# Designing a minibinder for a bacterial luciferase-like protein

The most distinctive residue at this site was a target lysine, which the starting design engaged through both charge and packing. The target was a bacterial luciferase-like domain-containing protein, and the design a helical minibinder of 63 residues.

Target sequence: MKFGILLPTREVVISGRSDPGSIYKLGDRAEELGFHSVWVGDSITAKPRLEALTTLAAVGARTRRVRLGTAVFLAALRNPILLAHMTASLDWLTGGRVDLGIGYSRPNDPAQEQEFQMLGLSADKRIKMSEELVQVMRRLWRENDVSHGGAFYRFEHVTLEPKPVQPGGLPIWLASNNVEPGLKRVGRMGDGWLNNITKPDLYRECWEKIRAYASEAGRDPGAIQPGLYLTCAAGGKEALAEGQSFLAQYYNRPYEAVAKAMLCVTGTWDEVIDRIEAYREAGARTVVIRFATRDQIGHLEACAESFAKRGLH

Starting binder: EKYTEDELMDELIDLANMMQDTDEDDEEEDEKIQKKLKEIIRRSNKSKDDVLFYISQLQDFFF

Predicted starting complex, target first:
């Protein structure tokens, strides 16, 4: 089981503190404690935070071994030529440590729709745009003199250098919960799968479908990494209460409603680990852990200690 | 034949997930989405605008 952590790029903005050291300390400490990866979310105006690729570059310059990922990047908000250039450069600078997790926005949320509109884009076909973008980026990472004439992107004779260090390009993780078209997309074109599915048996069912779709598409199902995005707040009674209050305030909803809609585990570290083991039995192999706390370092240290006691790392 | 509160939340979560991974011009998936939306409105006595507002709030949990 590979464990990564989400860096709190939004909380830095919400708190109003200008302290890059809080991000750097987490990245450095996660590597020192033996975490496999660090991850960042993405948003431009809807949920303001540090820009994802810029943050990974800064953390990557300070670290040597941890993988650097997005969970998840809104790729359709970017030009694919510029994004392929930026991601290849980031991969080169970090020695091949970059994972690109891609998600999709929603047209029914005014703030998310406004993100597209501000950039002169339409959210109407964001899924199809993202599918074409993935195909274009993979070509630009692999080939010279690329010409493309698709529904959303058109260009002729583009060569990008450098190429990514990783053979064939960066691993692309696709986001999907229990939605058949999304699971099919992961199977047909994903190198990894990210989700926050709230039940391990449902995770197993979805993972089995992804593997079947991969086989139907002539792909090796073993080439797809089964991931999980897990929010937690753990420790004693005070850490549990703080975590539940944090999430209720963050989403402006009672904690019980939050915990029903997303994978959120609050309790002792043993309870968190038991829940993670249930997902491991269901097929998960990578867990991106989001700490629901204002004491990120403290939770990171307690997490590493508890996982070591249980033999997880 | 109204949904219980728990049933309604489950249906809203399912609809929110379907909408997250579907373009508006995907006719087959949109038909499934519109059918579920109409059923939720009918069995909850909520307006379409209220249902879509709850969907947008639920989508905050998805990233």
């Amino acid at each position: 089981m590979k464990f990564g952590i989400l860096l709190p790029t939004r909380e830095v903005v919400i708190s109003g503190r200008s302290d890059p050291g809080s991000i750097y300390k987490l990245g450095d400490r996660a590597e020192e404690l033996g975490f496999h990866s660090v991850w960042v979310g993405d948003s431009i105006t809807a949920k303001p935070r540090l820009e994802a690729l810029t943050t990974l570059a800064a953390v990557g310059a300070r670290t040597r071994r941890v993988r650097l990922g997005t969970a998840v990047f809104l790729a359709a908000l970017r030009n694919p030529i510029l994004l392929a250039h930026m991601t290849a450069s980031l991969d080169w600078l970090t020695g091949g440590r970059v994972d690109l997790g891609i998600g999709y926005s929603r047209p029914n949320d005014p703030a998310q729709e406004q993100e597209f509109q501000m950039l002169g884009l339409s959210a109407d076909k964001r899924i199809k745009m993202s599918e074409e973008l993935v195909q274009v980026m993979r070509r630009l990472w692999r080939e010279n003199d690329v010409s493309h004439g698709g529904a959303f992107y058109r260009f002729e004779h583009v060569t990008l250098e450098p190429k990514p260090v990783q053979p064939g390009g960066l691993p692309i993780w696709l986001a999907s919960n229990n939605v058949e078209p999304g699971l099919k997309r992961v199977g047909r074109m994903g190198d990894g799968w990210l989700n926050n599915i709230t039940k391990p048996d449902l995770y197993r069912e979805c993972w089995e479908k992804i593997r079947a779709y991969a086989s139907e598409a002539g792909r090796d199902p073993g080439a797809i990494q089964p991931g999980l995005y897990l929010t937690c707040a753990a420790g004693g009674k005070e850490a549990l209460a703080e975590g539940q209050s944090f999430l209720a305030q963050y989403y402006n909803r009672p904690y019980e409603a939050v915990a029903k809609a997303m994978l959120c585990v609050t309790g002792t570290w043993d309870e968190v680990i038991d829940r993670i083991e249930a997902y491991r039995e269901a097929g998960a192999r990578t867990v991106v852990i989001r700490f629901a706390t204002r004491d990120q370092i403290g939770h990171l240290e307690a997490c590493a200690e508890s996982f070591a006691k249980r033999g997880l790392h | 034949e109204k949904y219980t509160e728990d049933e309604l939340m489950d249906e809203l979560i399912d609809l929110a997930n379907m909408m997250q991974d579907t373009d508006e011009d995907d006719e087959e998936e949109d038909e499934k989405i519109q059918k579920k939306l109409k059923e939720i409105i009918r069995r909850s006595n909520k307006s379409k605008d209220d249902v879509l507002f709850y969907i947008s709030q639920l989508q905050d949990f998805f990233f």

That lysine, K260, lay against the binder's first helix. The following binder loop met target K125 to K128, while the end of helix 3 reached target Y251 and its neighbours. All structures and binding effects here are model predictions, and experiments might show something different.

## 1. F61M

The F61M mutant, modelled with the target, was seemingly a stronger binder than the start and became the current lead. Like the phenylalanine, this helix 3 methionine rested against target Y251, R253, V258, A261 and M262, with its backbone hydrogen-bonded to target N196. The unchanged partners do not explain the gain, though a flexible nonpolar chain may fit this largely hydrophobic pocket better than a rigid ring.

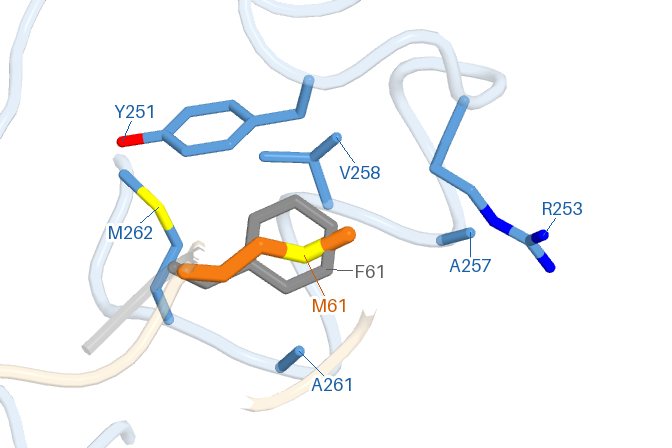
F61M among target Y251, V258, A261 and M262, with the old side chain gray, the new one orange and target residues blue. Throughout, dashed lines are the polar contacts of just the one model drawn; the description keeps to bonds found in a majority of the models.

## 2. M61K

Introducing M61K brought a large decline in predicted binding, so the current lead kept methionine. The lysine touched target N196 and M262 and hydrogen-bonded to the A261 backbone, but gave up target Y251, R253 and V258. Binder D23 and D25 also lost their salt bridges to target K128. A positive charge probably suits this pocket poorly, since it would have to shed water and sit near an arginine.

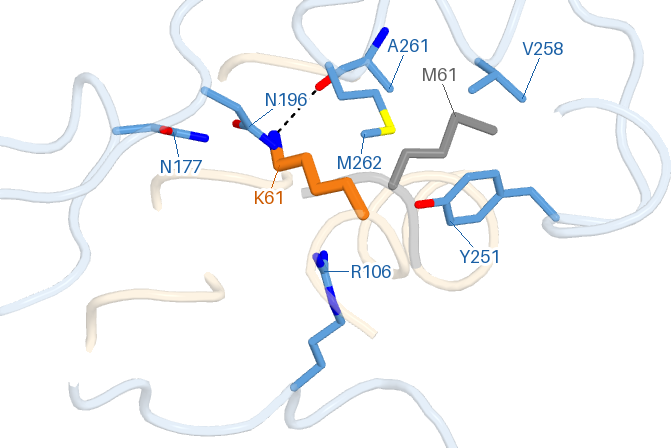
M61K with target N196, Y251, V258, A261 and M262.

## 3. L52S + D60Q

After L52S + D60Q, the binder was predicted to bind about as before, and the current lead stayed. In helix 3, binder L52 had only grazed target N108, and serine made no lasting contact. Binder D60 had formed salt bridges with target K47 and R106 and leaned on Y251, whereas glutamine merely brushed them. A new hydrogen bond from binder S56 to the target N108 backbone may have offset that loss.

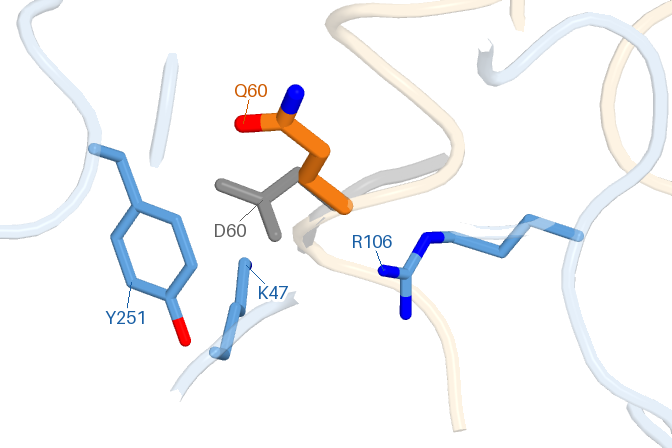
D60Q beside target K47, R106 and Y251.

## 4. D23A + D25V + D60E

According to the prediction, D23A + D25V + D60E bound worse than the current lead, and it was dropped. In the binder loop, D23 had hydrogen-bonded to the backbone of target R126, I127 and K128 and paired with the K128 charge, while D25 bridged to target K125 and K128. Alanine and valine kept none of this. Binder E60 retained target K47 and Y251 but lacked the R106 salt bridge. Removing both loop acids beside a basic stretch plausibly did the damage, although no substitution was isolated.

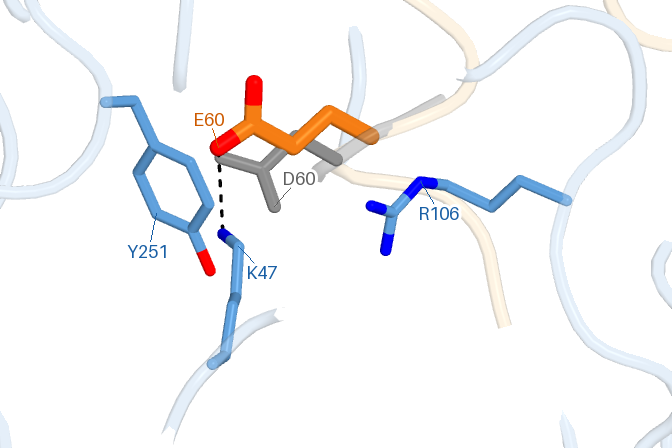
D60E beside target K47, R106 and Y251.

## 5. I13D + Q20Y + D26E + F62Y

Modelled in the complex, I13D + Q20Y + D26E + F62Y appeared a far weaker binder than the current lead and was set aside. The binder sat in a different pose. Its I13, in helix 1, had packed against target K260 and A261, but aspartate only skimmed target N178. Binder Y20 traded a backbone hydrogen bond with target R126 for packing around I127, V179 and P181 and a hydrogen bond to R185.

Binder position 62 moved from target A261 to K47, and E26 had no stable partner. Charging the nonpolar contact at position 13 may have unsettled the helix, but the combined changes leave the cause uncertain.

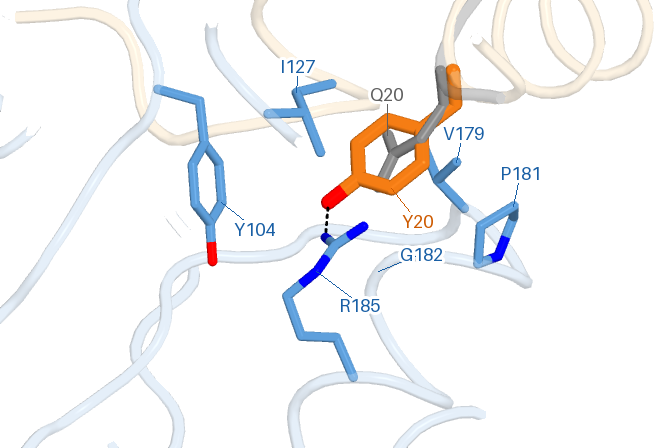
Q20Y near target I127, V179, P181 and R185, with the old binder laid onto the new pose.

## 6. I13V + D23N + F62R + F63Y

With I13V + D23N + F62R + F63Y came a steep fall in predicted binding, and the current lead was retained. The binder's terminal F63 had nestled among target A71, V72, A175, L194, N195, N196 and Y229. Tyrosine kept only V72 and Y229 of these, perhaps because its hydroxyl was hard to accommodate. Binder V13 and R62 both lost target A261, the arginine turning to N177. Binder N23 left the target's K125 to K128 stretch for E131 and R185. Any of these changes could have contributed.

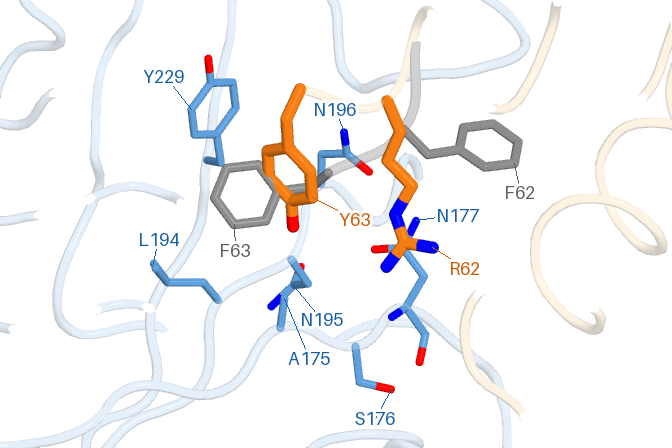
F63Y and F62R near target N177, L194, N196 and Y229, with the old binder laid onto the new pose.

## 7. M9L + N17H

After M9L + N17H, the binder was expected to bind more tightly, and this mutant became the current lead. Both substitutions lay in helix 1. Binder L9 kept the methionine's contact with target K260 and added A257, while binder H17 kept target V179 and added N177. A branched chain and a flat ring may have filled the space between helix and target more fully, but their contributions were not separated.

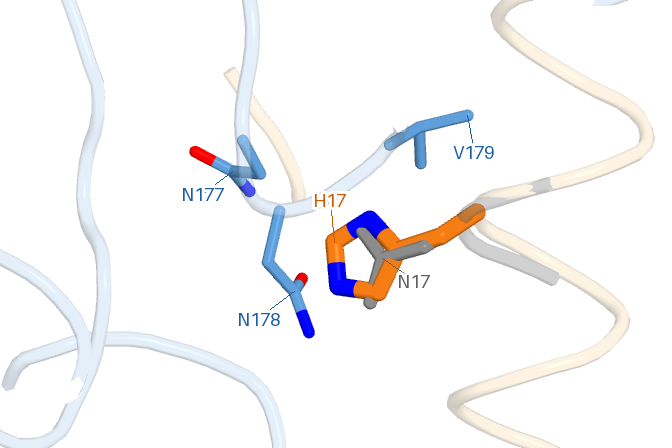
N17H beside target N177, N178 and V179.

## 8. D23P + Y54E + F62L

The prediction had D23P + Y54E + F62L binding better than the current lead, which it replaced. Binder P23 gave up the aspartate's hydrogen bonds and salt bridge and lay against target I127 and P181. Nearby, binder D21 gained hydrogen bonds to target S176 and the N177 backbone. In helix 3, E54 replaced the tyrosine's hydrogen bond and packing at target R253 with a salt bridge, and binder L62 kept target A261.

Proline may have stiffened the loop, and glutamate complements arginine, but neither can take sole credit. In this combination, position 23 did not need an acid.

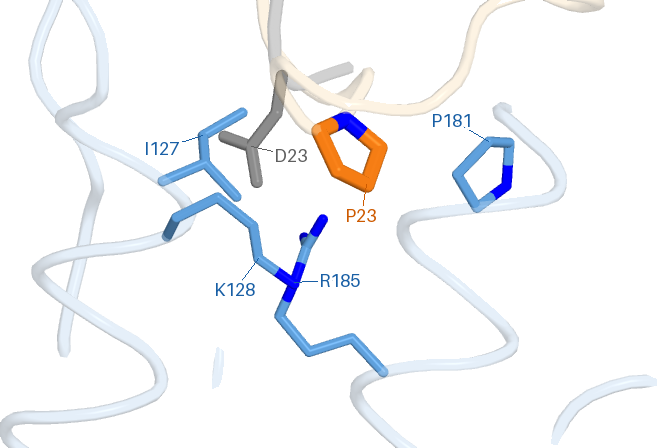
D23P near target I127, K128, P181 and R185, with the old binder laid onto the new pose.

## 9. Q20P + D21N + E54Q

The modelled Q20P + D21N + E54Q mutant seemed a much weaker binder than the current lead and was not kept. Binder P20 lost the backbone hydrogen bond to target R126, N21 lost the bonds to target S176 and N177, and Q54 let go of target R253. Proline can distort a helix, and neutral amides cannot match an acid's attraction to a basic surface. Either effect, or both, could explain the drop.

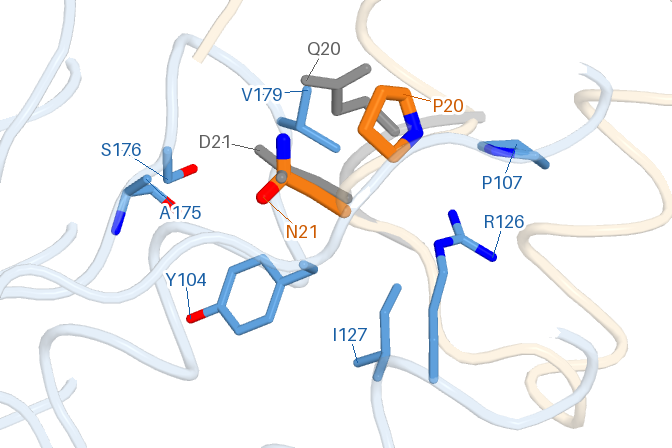
D21N and Q20P with target P107, R126, S176 and V179.

## 10. I55V + L58I + D60E + F63L

Introducing I55V + L58I + D60E + F63L gave an improvement in predicted binding, and all four substitutions entered the current lead. Binder L63 kept its packing with target L194, N195 and Y229, released V72 and A175, and made a backbone hydrogen bond to N196. Binder E60 kept the target K47 salt bridge and now lay against R106 without pairing with its charge. Positions 55 and 58 had little or no target contact before or after.

The smaller leucine may have let the terminus settle better, though it was not tested alone. D60E had also appeared in mutant 4, so its own effect remained unclear.

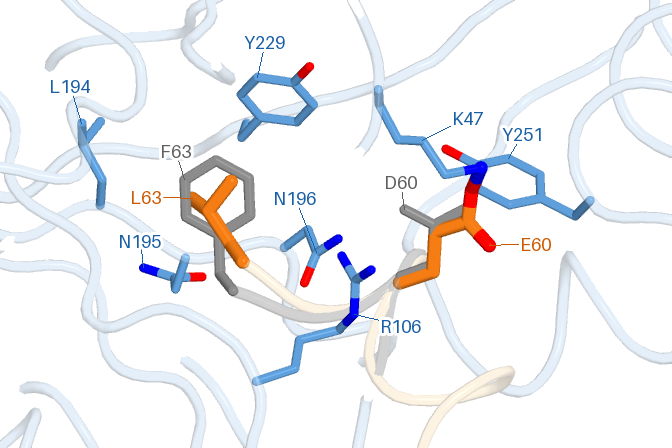
F63L and D60E with target K47, R106, L194, N196 and Y229.

## 11. Q20K

After Q20K, computed binding was much as before, and the current lead kept glutamine. Both residues, near the end of helix 1, hydrogen-bonded to target R126 through their backbone. That probably explains why lysine was tolerated, and it fits the loss of this bond in the poorer mutants carrying tyrosine or proline here.

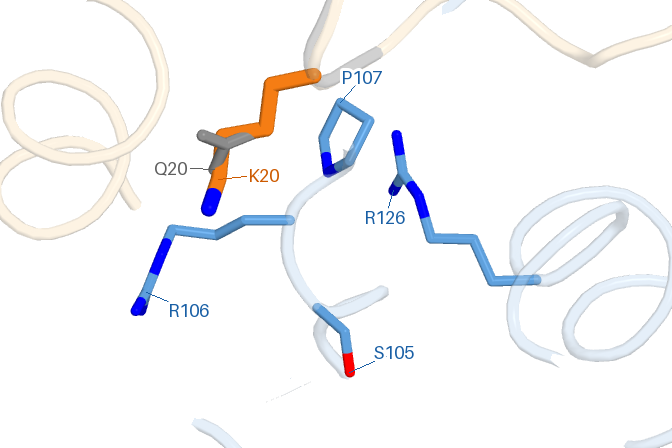
Q20K near target S105, R106, P107 and R126.

## 12. E11N + D30S + I41M

According to the prediction, E11N + D30S + I41M bound about as well as the current lead, and it was not carried forward. Binder position 11 in helix 1 and positions 30 and 41 in helix 2 had no persistent target contact with either set of side chains, which likely accounts for the result.

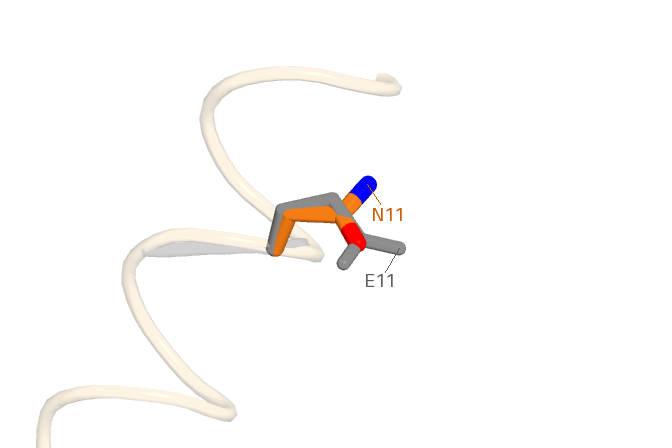
E11N, with no target residue close enough to be drawn.

## 13. S56A

The S56A mutant, modelled with the target, was seemingly no different as a binder, so the current lead stood. The helix 3 serine had rested against target D109, and alanine touched both N108 and D109. The hydroxyl apparently added little at this position.

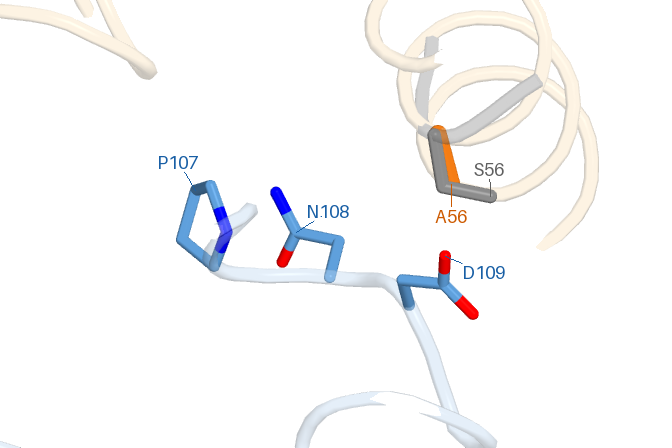
S56A beside target P107, N108 and D109.

## 14. K2M

Introducing K2M produced no real shift in predicted binding, and the current lead kept lysine. Neither residue, in the binder's N-terminal loop, held on to the target. Binder S56 gained a backbone hydrogen bond to target R106, without evident benefit.

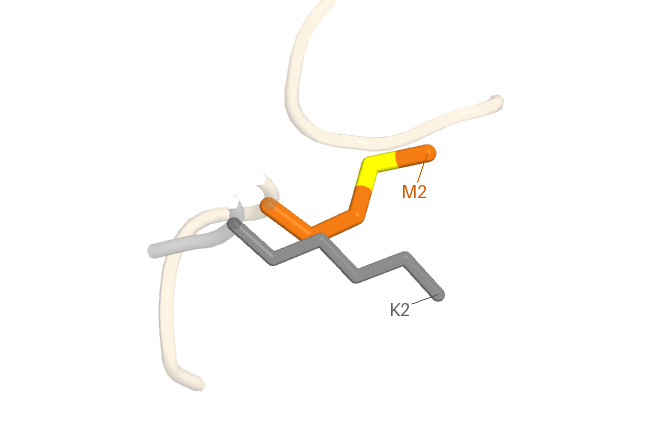
K2M, with no target residue near enough to be shown.

## 15. F53K + S56A

After F53K + S56A, the binder was expected to bind much like the current lead, and neither substitution was adopted. Position 53 in helix 3 had no regular target partner as phenylalanine or lysine, which may be why so large a chemical change was tolerated. Binder A56 touched target N108 in place of D109, and the outcome matched that of S56A alone.

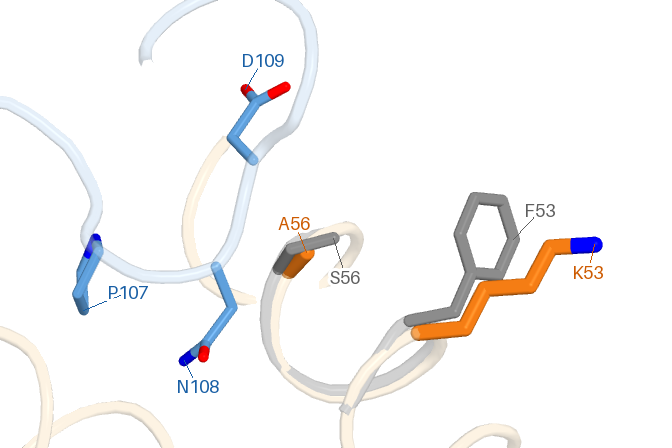
S56A and F53K with target P107, N108 and D109.

## The final design and what the target favors

The best design was mutant 10, predicted to bind far better than the start, with a confidently modelled interface. It carried M9L + N17H + D23P + Y54E + I55V + L58I + D60E + F61M + F62L + F63L.

Final binder: EKYTEDELLDELIDLAHMMQDTPEDDEEEDEKIQKKLKEIIRRSNKSKDDVLFEVSQIQEMLL

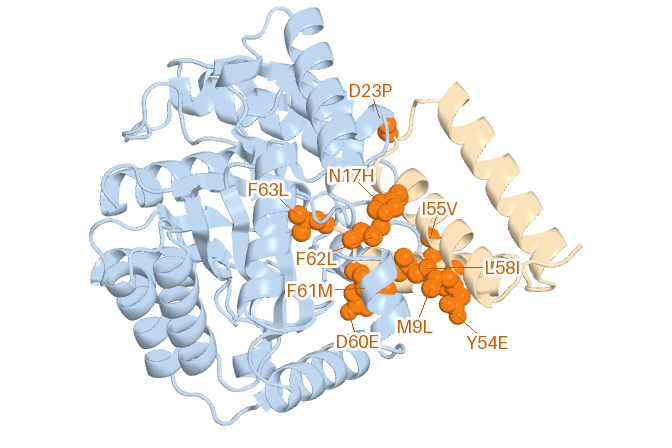
The final complex, with the target pale blue, the binder pale orange and side chains that differ from the start as orange spheres.

The predictions favored nonpolar, nonaromatic side chains at the binder's C-terminal end. The clearest evidence was at position 61, where methionine outdid phenylalanine against target Y251, V258 and M262. Other preferences came from combined substitutions: binder L63 against target L194 and Y229, L9 and I13 along target K260, H17 at target N177, and P23 at target P181.

Around that packing, the favored design met basic target residues with acids: binder D6 and D10 at K260, D25 at K128, E54 at R253 and E60 at K47. Binder D21 hydrogen-bonded to target S176 and N177, and E24 held the target R126 to K128 backbone that D23 once had. Changes at binder positions 2, 11, 30, 41, 53 and 56 made little difference.

The predictions argued most directly against lysine at binder position 61. Less certainly, they disfavored aspartate at 13, proline or tyrosine at 20, polar replacements at 62 and 63, and removing several target-facing acids at once.